The target is a response regulator receiver protein from Anaeromyxobacter.

Target sequence: MALTPVHVLPLTSTSRPRASREPCCVLVIEDDPDIREALAEALGYEGYDVLLAENGQEGLDVLREHSRPHVILLDLLMPVMSGWQFRQEQLADPALAGIPVVVVSASPPGDARPDRYLPKPFSIDDLLCAVAELSEPLRQRC

Starting binder sequence: PSPEERELVFIFAQYARDPPRSPEESEEARREFVARAGGLDADARRRVLERFEEIRGNSPEARRFLRSIIAAVRAAQ

In silico complex, binder last:
Amino acid sequence: MALTPVHVLPLTSTSRPRASREPCCVLVIEDDPDIREALAEALGYEGYDVLLAENGQEGLDVLREHSRPHVILLDLLMPVMSGWQFRQEQLADPALAGIPVVVVSASPPGDARPDRYLPKPFSIDDLLCAVAELSEPLRQRC
Amino acid sequence: PSPEERELVFIFAQYARDPPRSPEESEEARREFVARAGGLDADARRRVLERFEEIRGNSPEARRFLRSIIAAVRAAQ
Repeated sequence: MALTPVHVLPLTSTSRPRASREPCCVLVIEDDPDIREALAEALGYEGYDVLLAENGQEGLDVLREHSRPHVILLDLLMPVMSGWQFRQEQLADPALAGIPVVVVSASPPGDARPDRYLPKPFSIDDLLCAVAELSEPLRQRC
Repeated sequence: PSPEERELVFIFAQYARDPPRSPEESEEARREFVARAGGLDADARRRVLERFEEIRGNSPEARRFLRSIIAAVRAAQ
């Protein structure tokens, strides 16, 4: 079952601050529930819409069932389908290959070939900077 | 919660999954948690510690490390 978006707070603090632009959407692929929740919360405070997946296969399912996110945040070490396997599948699919990916990992990303890499542990600021840079390819916020 | 409270919990959750790989990294992390938690007021520090207690390490290694963080932060108060 695909996870419903944890749409953190579009109604609470900034339901209409995006009057001049659409909110960016981030797909978070992370199997640890505490990290996944923390990522959703941090991104939501900044006004991002957040889609969640618990492994690489769920990530692919979400990409095929929902409007495409502007950025994918991808953990590499996951059960069921690793982030390396997810990335390989993504890059092999022309409809998905163009979505920028931030890889988060305790180890170097290797053949995942991310658009940005955040070594663990990373700060909320590093996360937000990476997401902003990739979600606005013509303009960078950082 | 304040940005610093969120940051400390976020870093703690990352260690719950991927604990430091060396004693040197472990000691540096403990010092950093103690220093940053020491900059919080008492209510904020209590809230952060409550959130720490809710996060379970994914391995015996991680659990041991997380307990050492909690102990170090409490001992510094």

All structures and binding outcomes described here come from computational prediction, and none has been measured.

The first variant makes two changes in helix 1 of the binder, R6->A and R17->Y. In the starting design, R6 rests against the target's Y45, while R17 forms salt bridges with target E30, D31 and D75, touches I35 and hydrogen-bonds to the L77 backbone. Predicted binding is much weaker. The variant has no reliably modelled position on the target, so its contacts are unknown. Removing the positive charge beside the acidic cluster is a plausible cause, though R6->A may contribute.

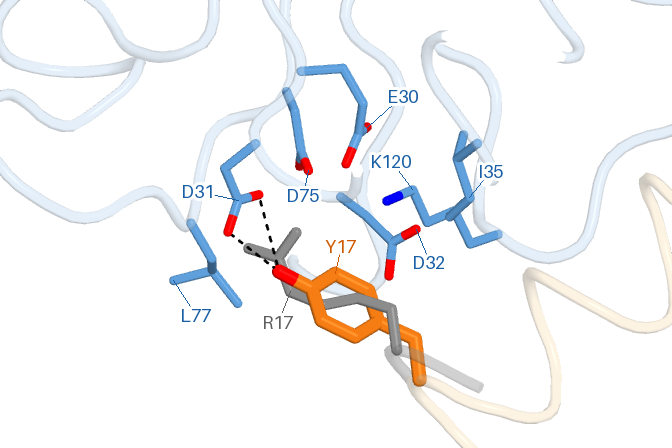
R17->Y with target E30, D31, D32, I35, D75, L77 and K120; in the close-ups, old side chains are gray, new ones orange and target residues blue. Each close-up shows one of several predicted models, with close polar atoms joined by dashes; a bond that most other predictions lack is treated as absent in the text.

R17->K alone changes the binder arginine that pairs with the target's E30, D31 and D75. It is predicted to improve binding. Lysine keeps those salt bridges and the hydrogen bond to the L77 backbone, and adds contact with target D32. Its compact charged tip may fit among the carboxylates better than arginine's broad guanidinium group. This variant becomes the parent sequence.

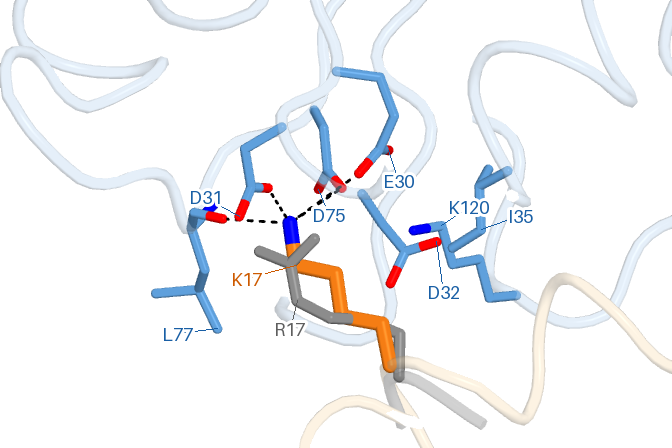
R17->K with target E30, D31, D32, I35, D75, L77 and K120.

E7->Y replaces a helix 1 glutamate that lies against the target's S123 and hydrogen-bonds to the backbone of I124. The change is expected to hurt considerably. Tyrosine only grazes S123 and the hydrogen bond disappears, probably because the bulky ring cannot place an acceptor near that backbone. The parent sequence is kept.

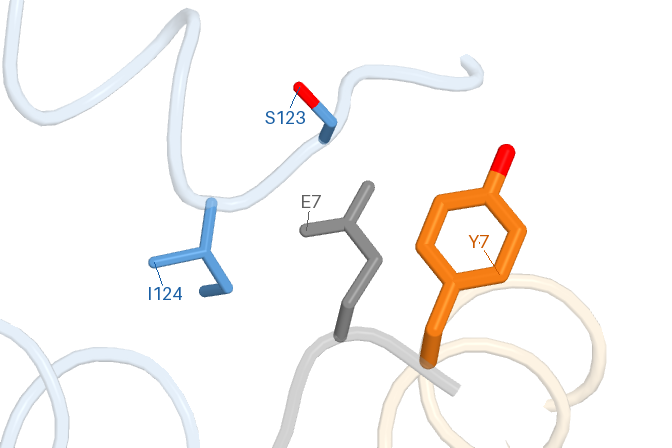
E7->Y with target S123 and I124.

The next variant combines E7->N, at the same hydrogen bond to target I124, with F10->L. One helical turn along, binder F10 contacts a largely hydrophobic patch made of the target's A38, L39, A42, F122, S123, I124 and L127. Predicted binding is stronger. N7 preserves the hydrogen bond and also nestles against I124, while L10 covers a smaller area comprising A38, L39, F122 and I124. A shorter, neutral acceptor or a less bulky hydrophobe may seat the helix better, but the two effects cannot be separated. Both changes enter the parent sequence.

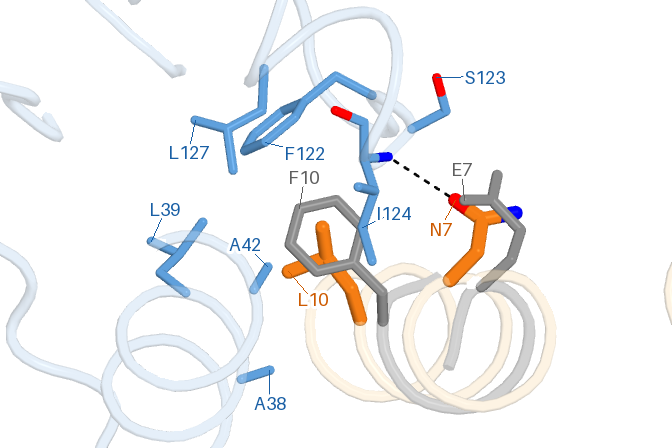
F10->L and E7->N with target A38, L39, A42, F122, S123, I124 and L127.

I11->V shortens a helix 1 residue that now only brushes the target's P121 and F122, and N58->Q lengthens a loop residue hydrogen-bonded to target D32. Predicted binding is about the same. V11 stays at the margin and Q58 keeps the hydrogen bond, as might be expected of conservative changes. Neither is carried forward.

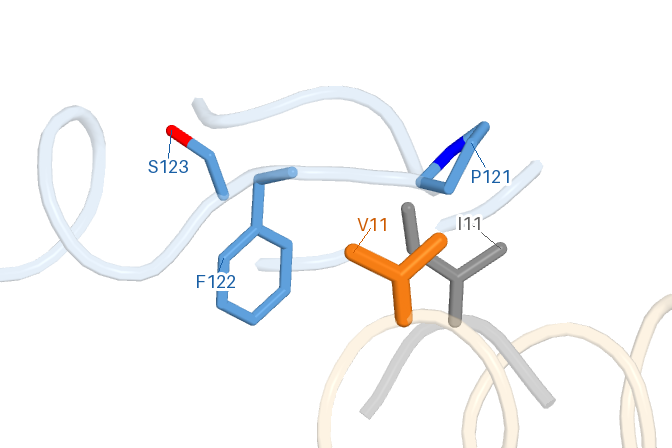
I11->V with target P121, F122 and S123.

A13->P alters a helix 1 alanine facing the target's D34 and I35. It comes with E28->R in helix 2, where the binder has no persistent target contact. The pair makes little difference to predicted binding. P13 touches the same residues, R28 stays off the interface, and binder R6 gains contact with target I124 and a salt bridge to E46. Proline often strains a helix, but here it may be compact enough to fit. The parent sequence stands.

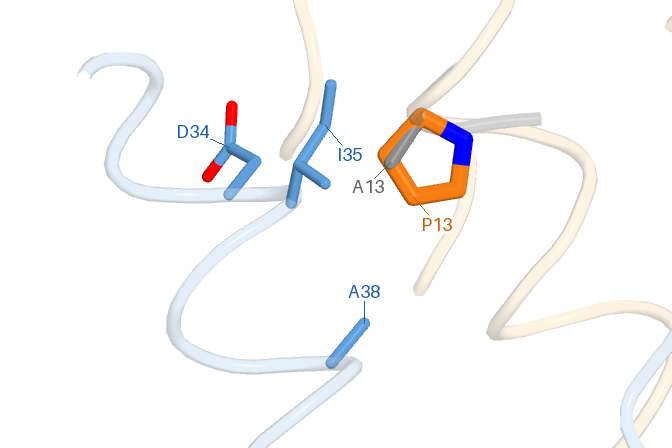
A13->P with target D34, I35 and A38.

N7->Y replaces the binder's hydrogen-bond partner for target I124, and D18->F replaces a loop aspartate that touches target A106 and forms a salt bridge with K120. Together they are predicted to impair binding severely. Y7 touches only S123, and F18 lies against L77, A106 and K120 with no charge pairing. Binder N58 also loses its bond to D32. Tyrosine at position 7 was already costly alone, so the share due to D18->F is unclear.

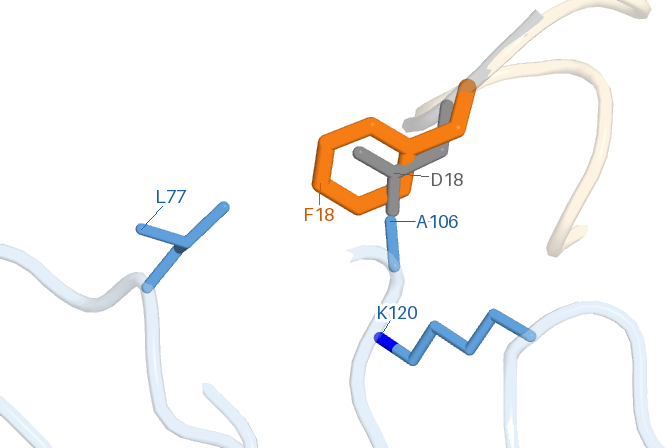
D18->F with target L77, A106 and K120.

Q14->F and K17->F place aromatic rings on successive turns of helix 1. In the parent sequence, Q14 contacts the target's P121 and F122 and hydrogen-bonds to the F122 backbone, while K17 engages the acidic cluster. The variant is expected to bind far more weakly. F14 touches I35, K120, P121 and F122 without the hydrogen bond, and F17 retains only I35. The salt bridge from binder D18 to K120 also goes. Nonpolar contact apparently cannot make up for these polar interactions.

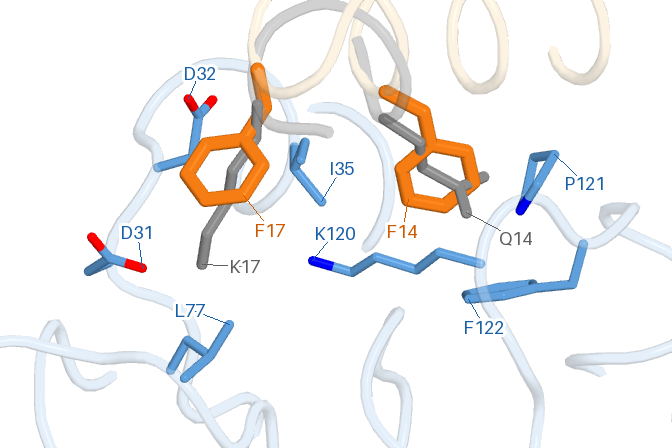
K17->F and Q14->F with target D31, D32, I35, L77, K120, P121 and F122.

Near the start of helix 1, P3->L changes a proline that just reaches the target's I124. Predicted binding is essentially unchanged. Leucine makes fuller contact with I124, but extra contact at this edge seems to matter little, and the change is not retained.

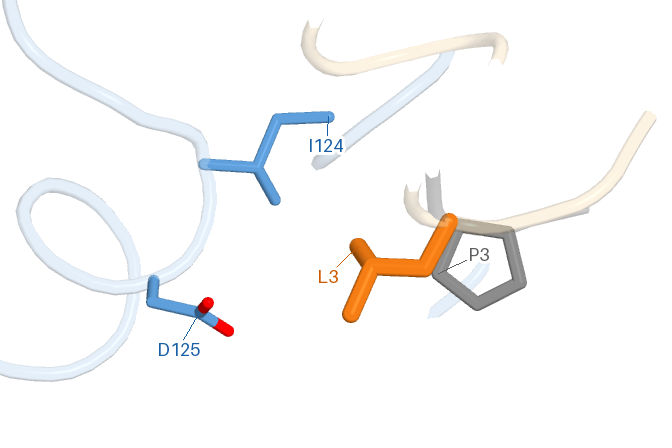
P3->L with target I124 and D125.

Q14->A removes the binder amide that bonds to the target's F122 backbone, and K17->I removes the amine that pairs with target E30, D31 and D75. The predicted loss of binding is large, and no dependable bound arrangement emerges. Neither new side chain can form hydrogen bonds or salt bridges, which is the likely explanation, although their separate costs are unknown.

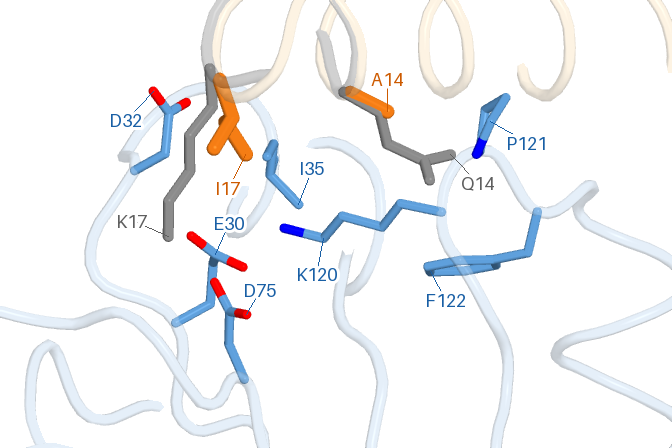
K17->I and Q14->A, with the variant laid onto the parent sequence's pose, beside target E30, D32, I35, D75, K120, P121 and F122.

Another variant pairs Q14->F, at the hydrogen bond to target F122, with R56->Y, in a binder loop that skims target D34. This is predicted to impair binding greatly. F14 contacts I35, V104, K120 and F122 but makes no hydrogen bond, and Y56 has no lasting target contact. Because R56 was peripheral, the loss of the glutamine is the likelier cause, though it is not tested alone.

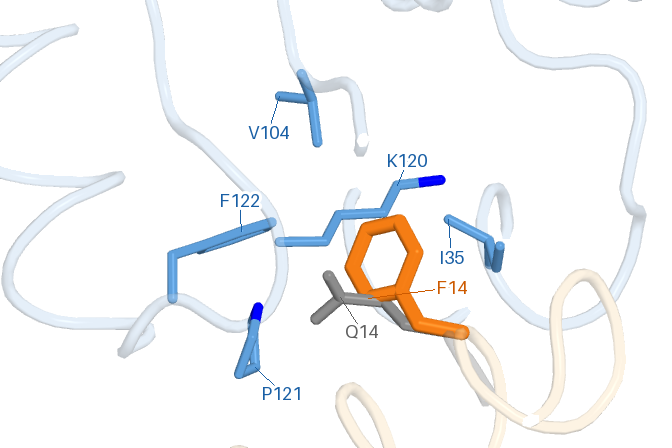
Q14->F with target I35, V104, K120, P121 and F122.

K17->H changes only the binder lysine that bridges the target's E30, D31 and D75 and bonds to the L77 backbone. Predicted binding is weaker. Histidine touches D32 and makes none of those interactions. Being shorter and mostly uncharged at neutral pH, it probably lacks both the reach and the charge that lysine and arginine supply. K17 stays in the parent sequence.

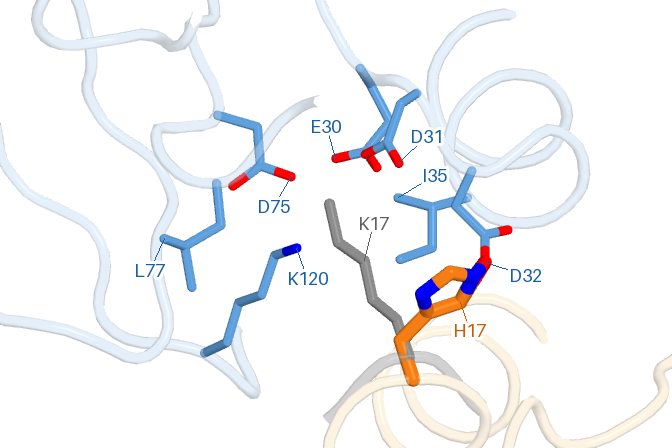
K17->H with target E30, D31, D32, I35, D75, L77 and K120.

R6->Q changes a binder residue lying along the target's E41 and Y45, and L10->Y changes the leucine seated on target A38, L39, F122 and I124. The combination is expected to hurt substantially. Q6 makes only glancing contacts, whereas Y10 keeps the leucine's partners and adds S123. Phenylalanine was accommodated here in earlier designs, so ring size alone is an unlikely explanation. A hydroxyl in the nonpolar patch, the looser contact at position 6, or both may be responsible.

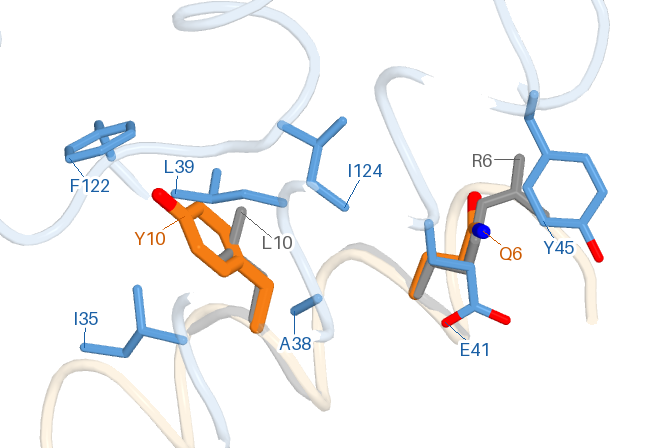
L10->Y and R6->Q, with the old binder laid onto the new pose, beside target I35, A38, L39, E41, Y45, F122 and I124.

I11->V, at the fringe of the target's P121 and F122, is next combined with Q14->K, at the hydrogen bond to the F122 backbone. Predicted binding is far weaker, and the binder cannot be placed with confidence. Since V11 was tolerated earlier, suspicion falls on K14. Lysine cannot accept a hydrogen bond as glutamine can, and it would bring positive charge close to the target's K120.

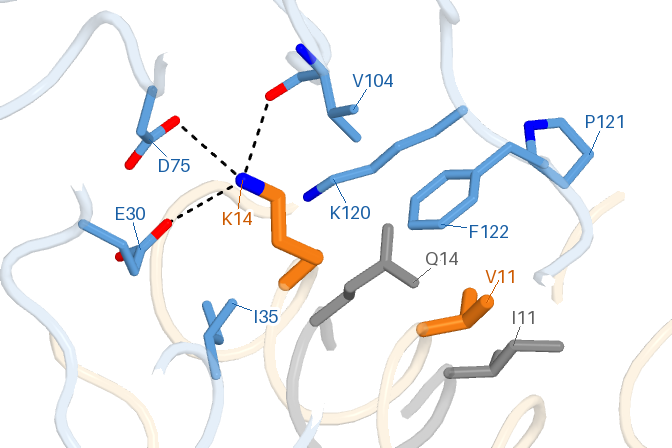
Q14->K and I11->V with target E30, I35, D75, V104, K120, P121 and F122.

N7->F replaces the binder asparagine bonded to the target's I124 backbone, while Y15->M replaces a helix 1 tyrosine resting on target P121. These changes are predicted to impair binding heavily. F7 touches S123 and I124 without a hydrogen bond, and M15 still reaches P121. Binder L10 loses contact with F122, and N58 loses its bond to D32. The resemblance to the Y7 variants suggests that an aromatic ring at position 7 disturbs how the helix sits.

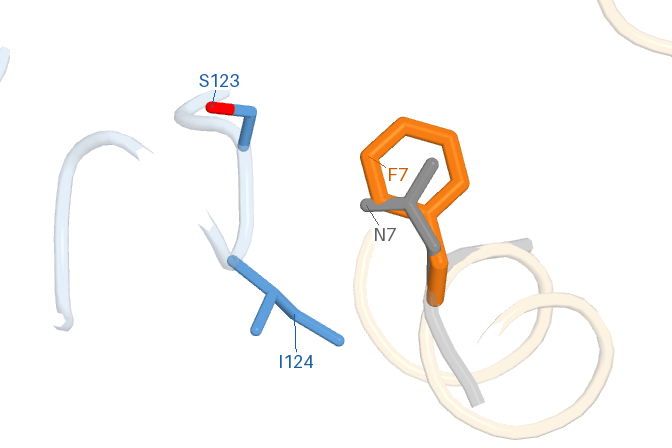
N7->F with target S123 and I124.

P3->A and I11->V trim two binder residues that lightly touch the target, at I124 and at P121 and F122 respectively. No clear change in binding is predicted. Both smaller residues keep their faint contacts, although binder L10 no longer touches F122. These positions appear to bear little of the interaction, and the parent sequence remains in place.

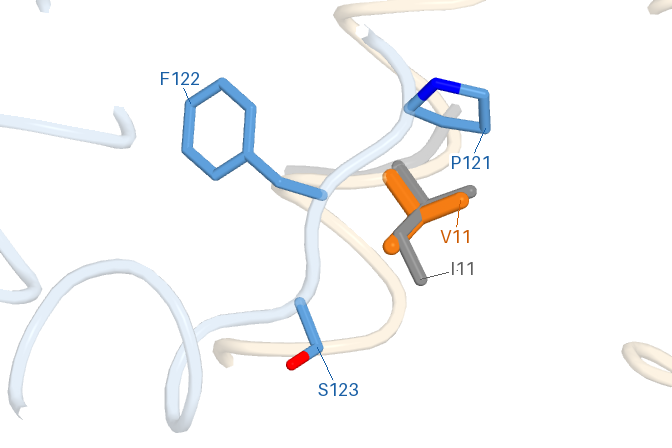
I11->V with target P121, F122 and S123.

P1->G changes the binder's first residue, which grazes target E41 and Y45, and E54->M changes a helix 3 residue that grazes target D34. They are expected neither to help nor to hurt appreciably. G1 still brushes Y45 and M54 brushes D34, consistent with both sitting outside the core interface. Neither is adopted.

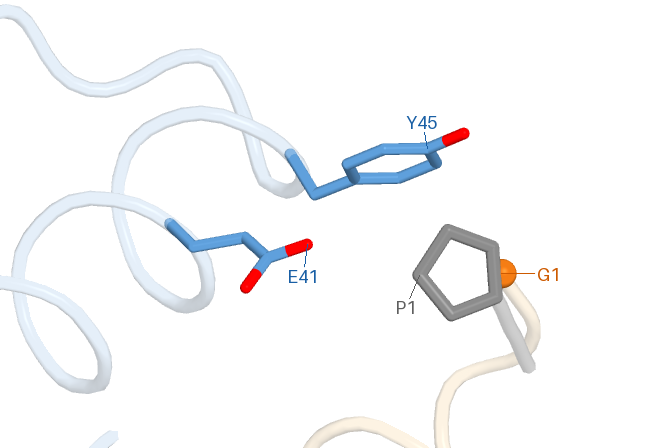
P1->G with target E41 and Y45.

L10->Q puts a polar side chain in place of the binder leucine on target A38, L39, F122 and I124, and Y15->F removes the hydroxyl from the ring on target P121. Predicted binding is much weaker. Q10 hydrogen-bonds to the F122 backbone and touches I124 but leaves A38 and L39, while F15 keeps its contact. Lost hydrophobic burial at position 10 is the most likely reason, and the new hydrogen bond does not appear to compensate.

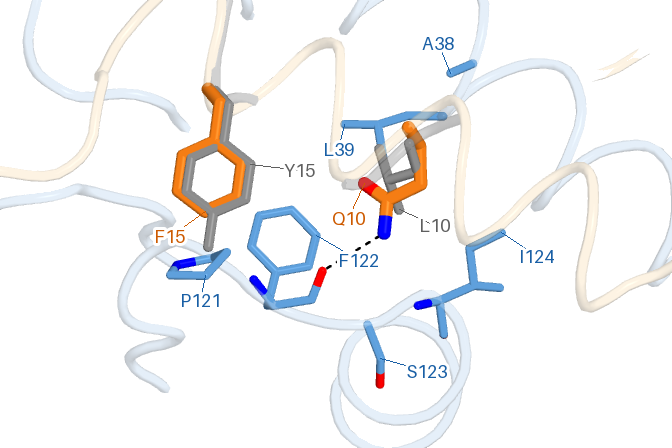
L10->Q and Y15->F with target A38, L39, P121, F122, S123 and I124.

A13->M enlarges the binder alanine facing the target's D34 and I35. The change is predicted to impair binding. Methionine extends to target A38, but binder L10 loses that contact, N7 no longer nestles against I124, and K17 loses its hydrogen bond to L77. Given that proline was tolerated, the longer side chain probably crowds the helix out of its preferred position.

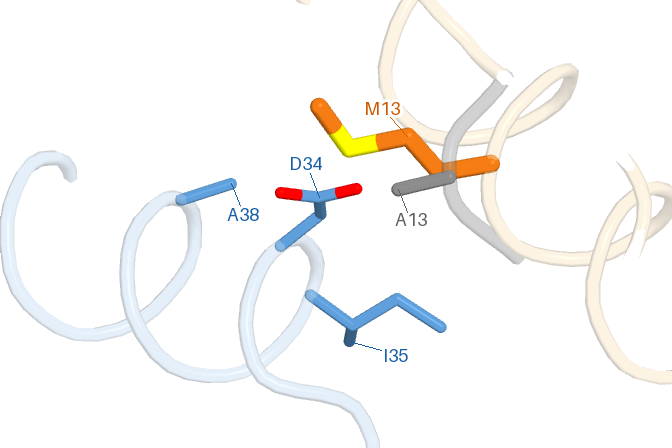
A13->M with target D34, I35 and A38.

The best design overall is the parent sequence carrying E7->N, F10->L and R17->K. Its predicted binding is much stronger than that of the starting design, and its interface is modelled with confidence.

Final binder sequence: PSPEERNLVLIFAQYAKDPPRSPEESEEARREFVARAGGLDADARRRVLERFEEIRGNSPEARRFLRSIIAAVRAAQ

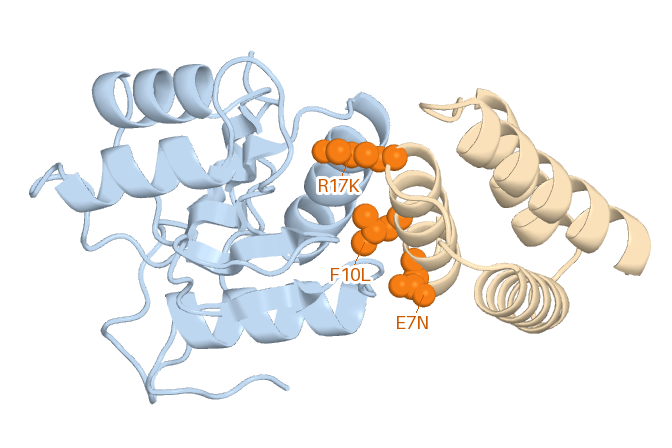
The final complex, with the target in pale blue, the binder in pale orange and side chains that differ from the start as orange spheres.

The predictions favor a binder that presents positions 7, 10, 14 and 17 along one face of a helix. Position 17 needs a long, positively charged side chain for the target's E30, D31 and D75, with lysine preferred to arginine. Positions 7 and 14 favor polar side chains that hydrogen-bond to the backbone of target I124 and F122, here asparagine and glutamine. Position 10 favors a hydrophobic residue such as leucine against target A38, L39, F122 and I124, and position 13 a compact one. Binder R6, Y15, D18, R51, I55 and N58 supply surrounding contacts whose individual value is not established, while positions 1, 3, 11 and 54 tolerate the changes tried.

The predictions argue against aromatic rings at position 7, loss of the charge at 17 and a long side chain at 13. Replacing Q14 or putting a polar group at 10 also appears unfavorable, though these were only tried alongside other changes. Throughout, added nonpolar contact is not predicted to repay the loss of the central salt bridges or backbone hydrogen bonds.